# Refining a minibinder against a bacterial PIN domain protein

Target, a bacterial PIN domain protein: MNKNKIEYLVETDILLDHLKNHSNSLSVLEKAMSSGICFTTVINSSELIYSVNSKNEKDILLSLLNALKVLGLHSRYSLYVDEYIGKVLSVRDAIICTVAKLNKLLILTDDTKKFENSGIKVLTSKDL

Starting binder and first template: QEVVKPNFENPSPAEEEYFYARARALQLTRLLAAGRGDEEELRRQLREALRRARRAEAEIRKQ

Structure prediction before any mutation:
């Protein structure tokens, strides 16, 4: 079934795209799952949970997160964020890059400009 | 060790089940979010897919 060894760090925009996909075609997230392992982080899950407006939306979101691998933030990650000074615009993005680098993940997002100077490989919806 | 890393090239039956159940769960979340189909039946199927994924993961950890 899954023939690919790609390991993705799925950014928040891709998770939102999945939940907003009302079409009969596969979402970007579904395509990524068919070609590899999909991770996200507690930052991404927190951003989504913080933004839900109903119990029904929250229940669906929690089920989605249970279908993914949600990575915690190791206490040592702060020791690496200075690698991204001048390369990304926020501490949030530096932490995402740190997770991706230390876990050897590719970042999956359509907001490629956030990470273009990070040294982390980025894949977009167009690459799937 | 928190993260199960299945074998993609020559998966065991448990690894095949893991991939299938997680892909199915993902699909069901999209359908539920879109408001398509019988919501109660889709939620039942989603709970089952997540249970199957957890069981398969546990079997993989024994390997």
């Amino acid at each position: 079934m899954n023939k690919n060894k790609i390991e993705y760090l799925v950014e928040t925009d891709i998770l939102l795209d999945h939940l907003k996909n009302h079409s009969n075609s596969l979402s970007v997230l579904e395509k990524a799952m068919s070609s590899g392992i999909c991770f996200t982080t507690v930052i991404n899950s927190s951003e989504l949970i913080y933004s839900v407006n109903s119990k029904n939306e929250k229940d669906i979101l929690l089920s989605l997160l249970n279908a993914l691998k949600v990575l915690g933030l190791h206490s040592r990650y702060s020791l690496y964020v200075d690698e991204y000074i001048g390369k990304v615009l926020s501490v949030r993005d530096a932490i995402i890059c740190t997770v991706a680098k230390l876990n050897k993940l590719l970042i999956l997002t359509d907001d490629t400009k956030k990470f273009e100077n990070s040294g982390i490989k980025v894949l977009t919806s167009k690459d799937l | 060790q928190e993260v199960v890393k299945p074998n993609f090239e020559n998966p065991s039956p448990a690894e095949e089940e893991y991939f299938y159940a997680r892909a199915r769960a993902l699909q069901l979340t999209r359908l539920l979010a879109a408001g398509r189909g019988d919501e109660e039946e889709l939620r039942r199927q989603l709970r089952e897919a997540l249970r199957r994924a957890r069981r398969a993961e546990a079997e993989i950890r024994k390997q």

All structures and binding outcomes here are computed predictions, not laboratory measurements.

## 1. Asn7Leu

Following Asn7Leu, the binder is predicted to bind more weakly. Its loop residue Asn7 has no lasting target contact, and leucine only grazes target Met1 and Ile37. These contacts do not explain the loss. The template stays.

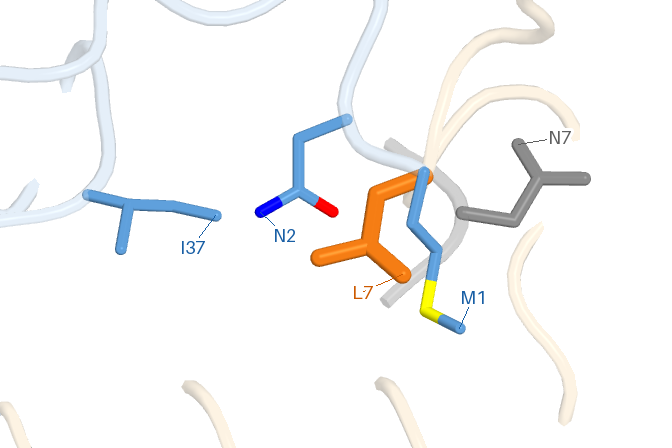
Asn7Leu, with the old side chain gray, the new one orange, and target Met1, Asn2 and Ile37 blue. These views use one predicted model apiece and draw its polar contacts as dashes; the discussion ignores those that don't recur across predictions.

## 2. Arg24Glu and Arg43Phe

If Arg24Glu and Arg43Phe are applied, binding is expected to go up. Binder position 24, in helix 1, stays off the target. In helix 2, Arg43 hydrogen-bonds to target Asn56, whereas Phe43 rests against target Asp59 and Ile60, and binder Glu39 takes over the bond to Asn56. Added nonpolar contact may help, though neither mutation is tested alone. This design becomes the template.

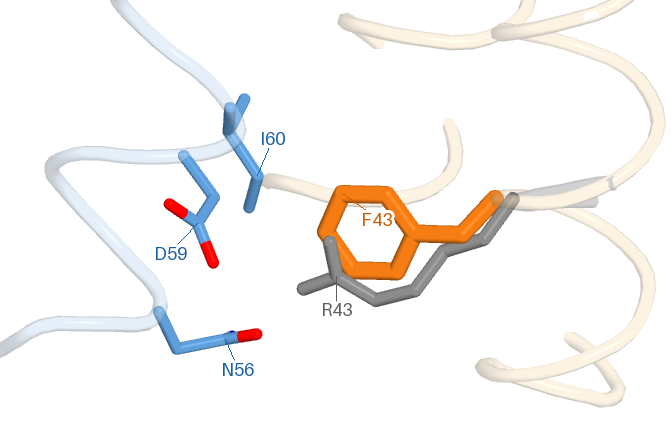
Arg43Phe with target Asn56, Asp59 and Ile60.

## 3. Glu9Leu and Ala33Glu

After Glu9Leu and Ala33Glu, the modelled interface is far less stable. In the template, loop residue Glu9 has no regular partner, while Ala33 in helix 1 sits against target Leu19. The variant cannot be placed reliably, so a poor fit of charged glutamate against leucine is only an inference. Neither mutation is kept.

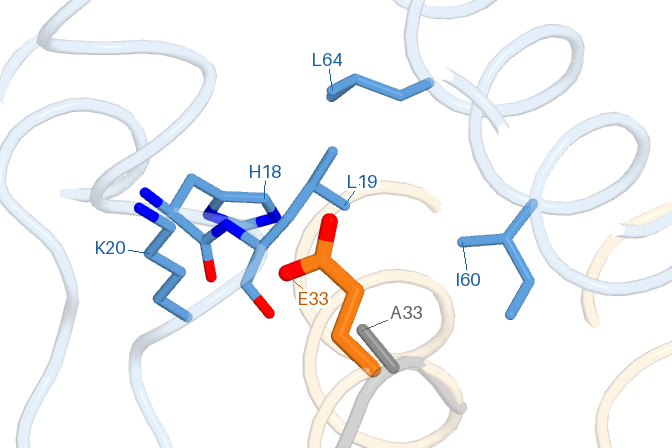
Ala33Glu overlaid on the template's pose, with target His18, Leu19, Ile60 and Leu64.

## 4. Lys5Glu and Asn7Leu

With Lys5Glu and Asn7Leu, affinity is estimated to be lower than the template's. Neither original loop residue holds the target consistently. Binder Glu5 brushes target Asn2 and Lys3, and binder Leu7 skims target Asn4, Lys5 and Ser35. Such faint contacts reveal no cause, and the pair is dropped.

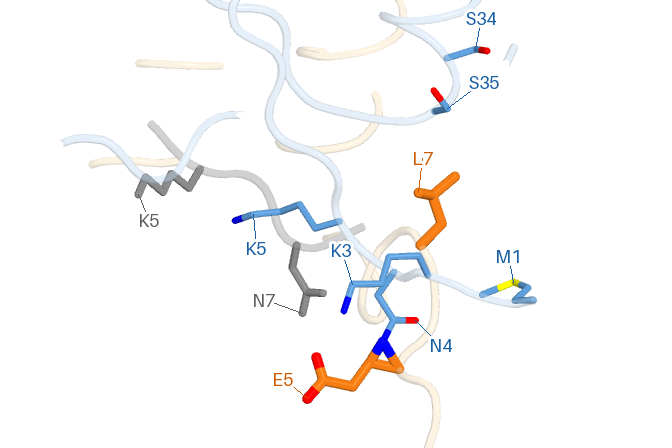
Lys5Glu and Asn7Leu with target Lys3, Asn4, Lys5 and Ser35, the template overlaid on the new pose.

## 5. Asn7Leu

Built from the current template, the Asn7Leu variant is predicted to be the weaker binder. Leucine only glances off target Asn2, Asn4 and Lys5, where asparagine has no stable contact. It apparently finds no pocket to bury itself in, and the template stands.

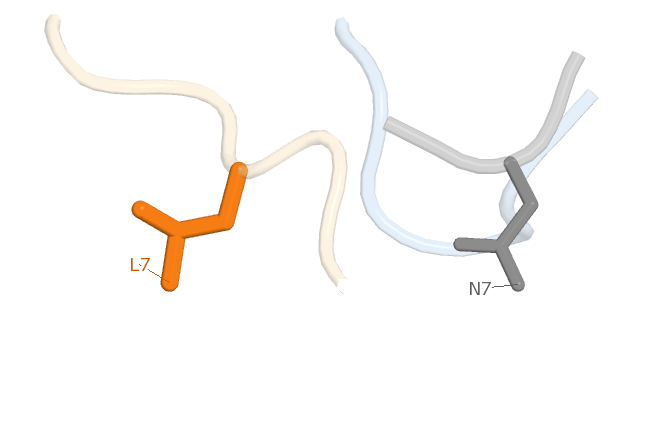
Asn7Leu, with the template overlaid on the new pose and no target residue close enough to draw.

## 6. Arg30His and Leu46Gln

Should Arg30His and Leu46Gln be adopted, the target is expected to be held far more weakly. Arg30, in binder helix 1, lies against target His18 and Asn21, hydrogen-bonds to the Ser23 backbone and forms a salt bridge with Glu30. Leu46, in helix 2, touches target Ser63.

No dependable binding mode emerges for the variant. Shorter, mostly neutral histidine probably cannot replace arginine's network, but polar Gln46 may also contribute. Both are discarded.

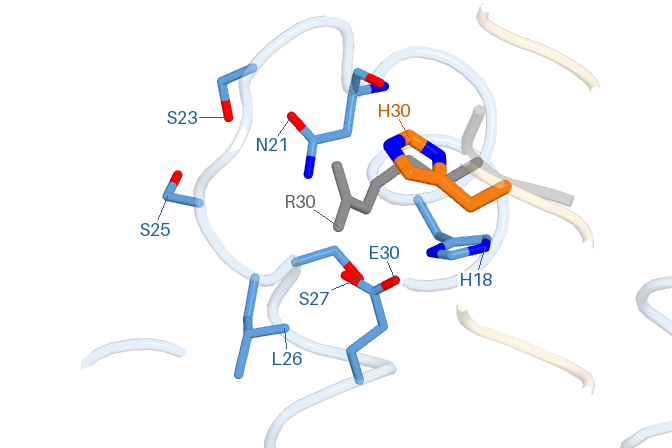
Arg30His with target His18, Asn21, Ser23 and Glu30.

## 7. Asn7Leu and Ala25Val

Following Asn7Leu and Ala25Val, predicted binding is about as strong as before. Binder position 7 stays unengaged, while Val25 in helix 1 firms up alanine's marginal contact with target Ala67. Binder Phe19 and Thr29 gain contacts with target Ser34 and Ile60, respectively. However, binder Tyr18 loses its hydrogen bond to target Lys69, and Leu50 leaves target Asn66 and Ala67. Gains and losses seem to cancel, and the template stays.

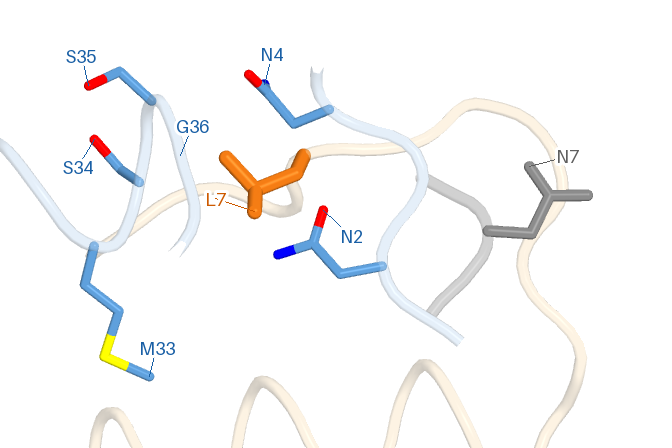
Asn7Leu with target Asn2, Asn4, Ser34 and Ser35, the template overlaid on the new pose.

## 8. Lys5Glu

If Lys5Glu is applied alone, computed binding stays roughly flat. Binder Glu5 gains a backbone hydrogen bond to target Ser34, and binder Arg30 gains a bond to the backbone of target Asn21. The charge reversal appears tolerated, which points to Asn7Leu as the liability in design 4. It is not carried forward.

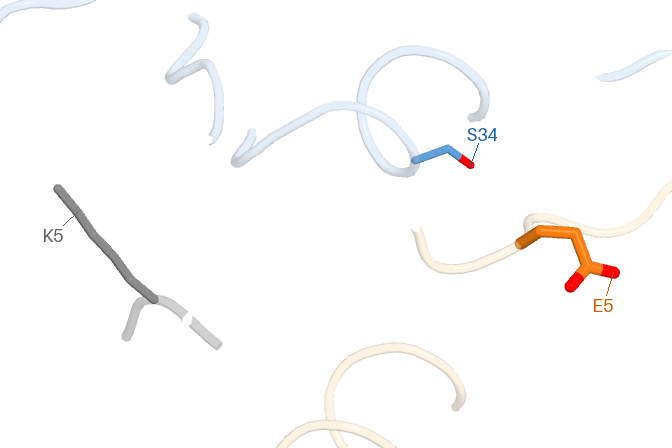
Lys5Glu with target Ser34, the template overlaid on the new pose.

## 9. Leu26Met and Arg36His

After Leu26Met and Arg36His, the modelled interface is about as stable as before. Met26, in binder helix 1, keeps the backbone hydrogen bond to target His18 and the contacts with Leu29 and Met33, trading Glu30 for packing against His18, Leu64, Ala67 and Leu68. Binder His36 loses arginine's hydrogen bonds to target Asn24 and the His22 backbone. Broader packing may offset those bonds. The template is unchanged.

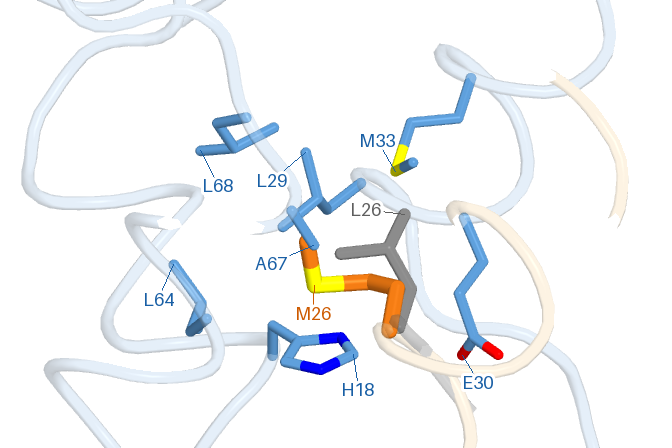
Leu26Met with target His18, Leu29, Met33, Leu64, Ala67 and Leu68.

## 10. Ala25Val

The Ala25Val variant's affinity is estimated to be close to the template's. The larger valine settles against target Ala67 and binder Thr29 reaches target Ile60, but binder Leu50 again loses target Asn66 and Ala67. Packing seems to be redistributed without net benefit, and Ala25 stays.

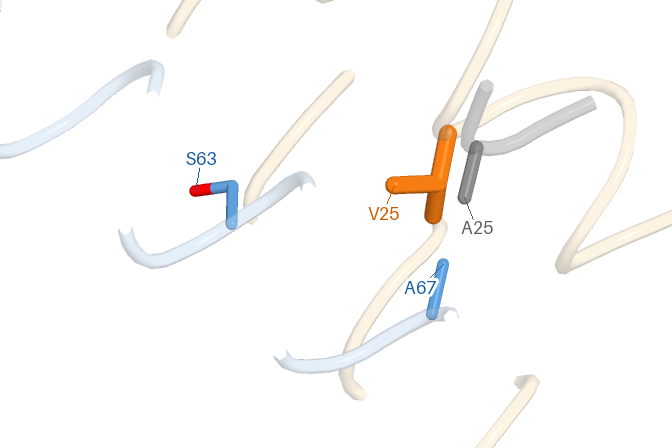
Ala25Val with target Ser63 and Ala67.

## 11. Arg30Asn and Phe43Leu

Built from the template, the Arg30Asn and Phe43Leu variant is predicted to be much the weaker binder. Its position on the target is uncertain. Asparagine lacks the charge and reach for a salt bridge with target Glu30, and leucine offers target Asp59 and Ile60 less surface than phenylalanine. Either could matter, and neither is kept.

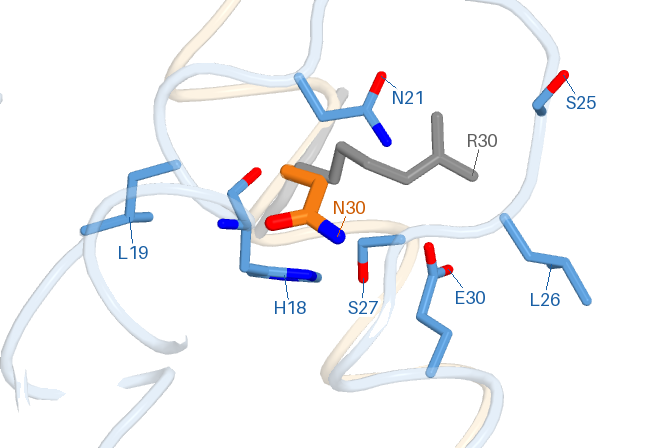
Arg30Asn overlaid on the template's pose, with target His18, Asn21 and Glu30.

## 12. Leu32Ile and Leu50Ile

Should Leu32Ile and Leu50Ile be adopted, a far weaker hold is predicted. Binder position 32 still meets target Ile60, but position 50, in helix 2, loses target Ser63 and Ala67 and retains only Asn66. Isoleucine branches nearer the backbone than leucine, which may suit these helical sites poorly. Both leucines stay.

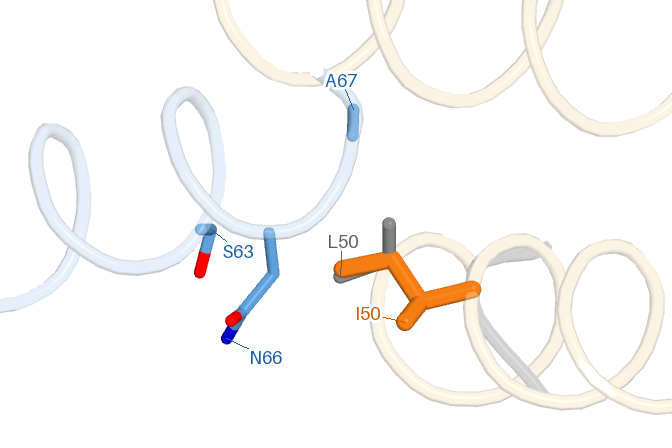
Leu50Ile with target Ser63, Asn66 and Ala67.

## 13. Glu9Trp and Arg36Leu

Following Glu9Trp and Arg36Leu, the binder is expected to bind far more weakly. Its previously unengaged position 9 merely brushes target Asn2, Lys3 and Asn4. In the loop between the binder's helices, Leu36 forfeits the hydrogen bonds to target His22 and Asn24. Unlike in design 9, no substantial new packing appears to compensate. The pair is dropped.

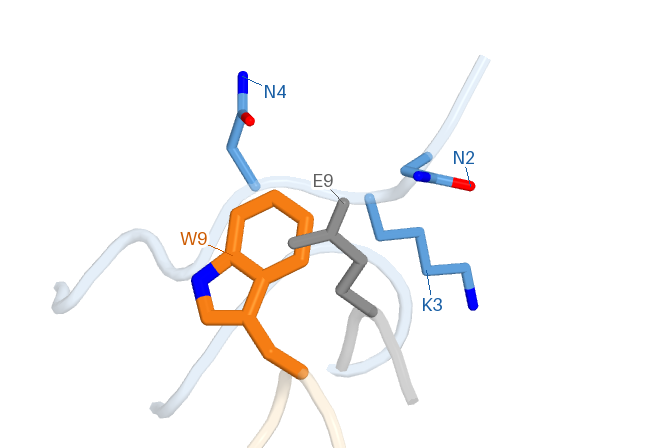
Glu9Trp with target Asn2, Lys3 and Asn4.

## 14. Leu26Tyr and Glu39Leu

If Leu26Tyr and Glu39Leu are applied, computed binding goes down sharply. Binder Tyr26 keeps leucine's contacts and adds target Ala67 and Leu68, while Leu39 loses the hydrogen bond to target Asn56. Binder Glu2 and Asn7 gain backbone bonds to target Asn24 and Ser34, respectively, and binder Phe19 also meets Ser34. Crowding by tyrosine or the lost bond may outweigh these gains. The template stands.

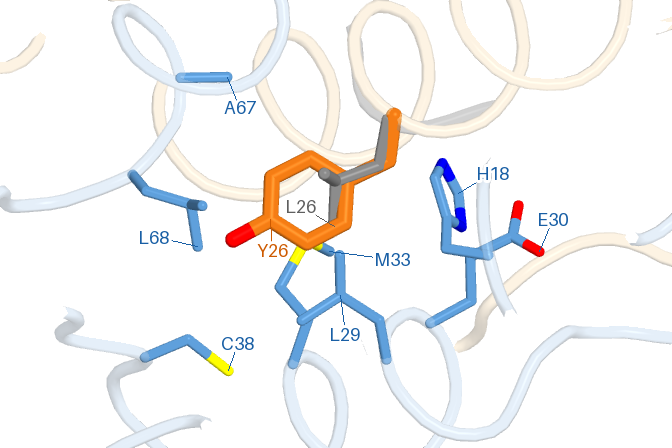
Leu26Tyr with target His18, Leu29, Glu30, Met33, Ala67 and Leu68.

## 15. Asn10Phe

After Asn10Phe, the modelled interface is more stable. Neither side chain at this binder loop position holds the target, so the effect is probably indirect. Binder Glu2 gains a backbone-to-backbone hydrogen bond with target Asn24 and contact with Ser25, while binder Asn7 pairs backbones with target Ser34. Phenylalanine may favor a loop shape that presents these groups, although design 14 shows that the bonds alone guarantee nothing. This design becomes the template.

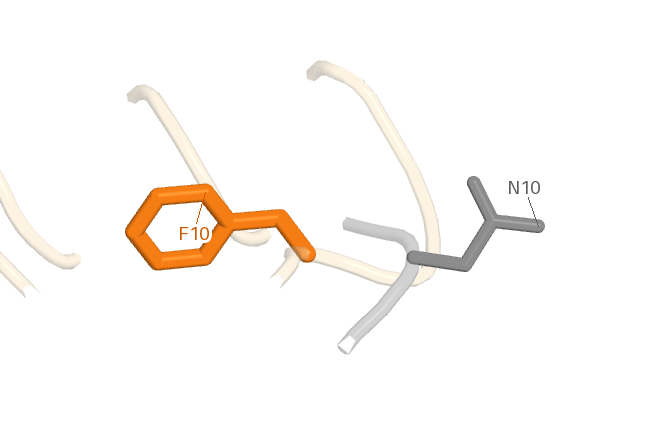
Asn10Phe, with the previous template overlaid on the new pose and no target residue close enough to draw.

## 16. Arg22Trp

The Arg22Trp variant's affinity is estimated to be far below the template's. Both side chains, in binder helix 1, lie against target Met33 and Ala67, but binder Leu26 now loses target Leu64. The rigid ring may disturb nearby packing, though that hardly explains so large a drop. Arg22 stays.

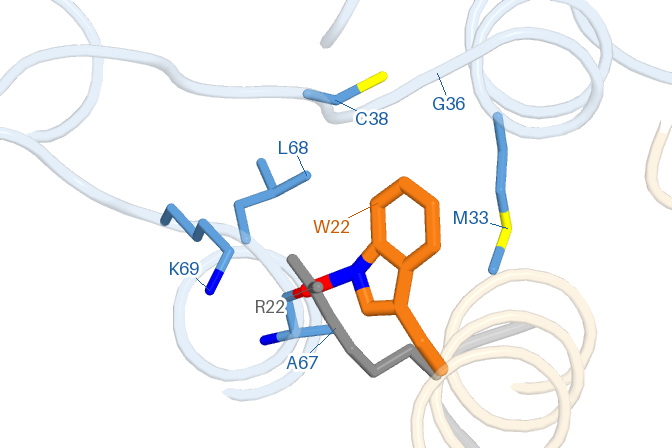
Arg22Trp with target Met33, Ala67, Leu68 and Lys69.

## 17. Leu32Ile and Ala34Lys

Built from the template, the Leu32Ile and Ala34Lys variant is predicted to be the weaker binder. Binder Ile32 retains target Ile60, and Lys34 keeps target His22 while adding a hydrogen bond to Asn24. Elsewhere, binder Tyr18 loses its bond to target Lys69, and binder Leu26 and Arg30 lose packing against target Glu30. The new bond apparently fails to repay these losses, and neither mutation is kept.

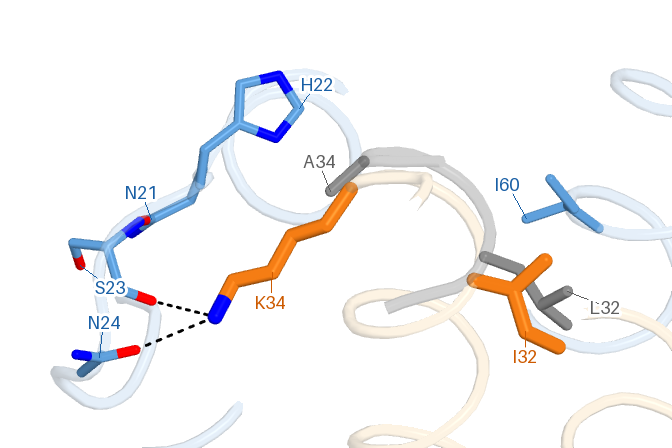
Leu32Ile and Ala34Lys with target His22, Asn24 and Ile60.

## 18. Phe8Val and Arg30Tyr

Should Phe8Val and Arg30Tyr be adopted, the target is expected to be held far more weakly. The variant has no trustworthy bound arrangement. Valine may be too small to replace Phe8 against target Lys5, Ser34 and Ser35, and tyrosine cannot form arginine's salt bridge with target Glu30. The two effects cannot be separated, and the template stays.

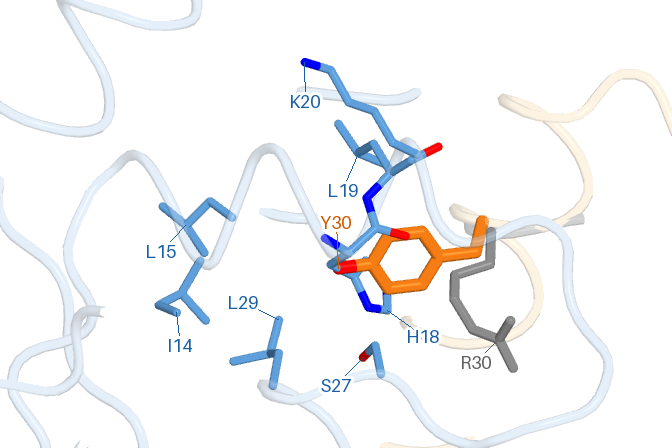
Arg30Tyr overlaid on the template's pose, with target His18, Leu19, Ser27 and Leu29.

## What the target wants from a binder

The best binder is design 15, which carries Asn10Phe, Arg24Glu and Arg43Phe. It is predicted to bind far better than the starting design, with a confidently modelled interface.

Its sequence: QEVVKPNFEFPSPAEEEYFYARAEALQLTRLLAAGRGDEEELFRQLREALRRARRAEAEIRKQ

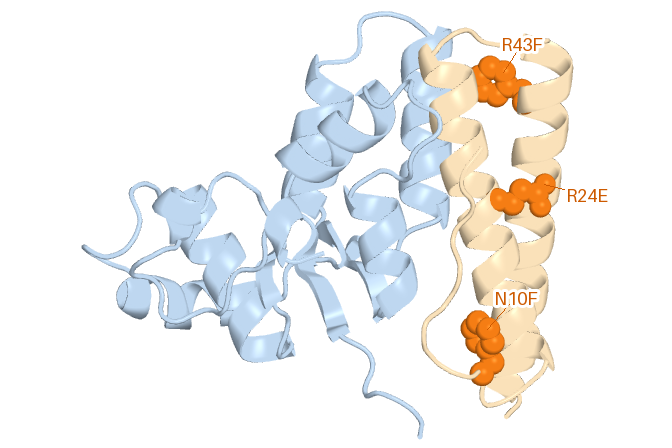
The whole complex, with the target pale blue, the binder pale orange and side chains that differ from the start as orange spheres.

The predictions favor a first helix that combines packing with polar contacts. Binder Leu26 sits among target His18, Leu29, Glu30 and Leu64, where flexible methionine also seems tolerated. Binder Arg30 supplies a long, positive side chain for target Glu30 and the nearby loop. Every design replacing it fares far worse, though each carries a second mutation. Binder Tyr18 and Thr29 offer hydrogen bonds to target Lys69 and His18, while small Ala33 and Ala34 fit against target Leu19 and His22.

Along the target helix from Asn56 to Ala67, the predictions favor aromatic Phe43, leucines at binder positions 32, 46 and 50, and a hydrogen-bonding residue at 39. The binder's opening loop contributes Phe8 packing and backbone bonds, apparently helped by Phe10.

The predictions disfavor leucine at binder position 7 and tryptophan at 22, each tested alone. Paired mutations suggest also avoiding tyrosine at 26, large charged residues at 33 and 34, isoleucine at 32 and 50, and leucine in place of the polar residues at 36 and 39.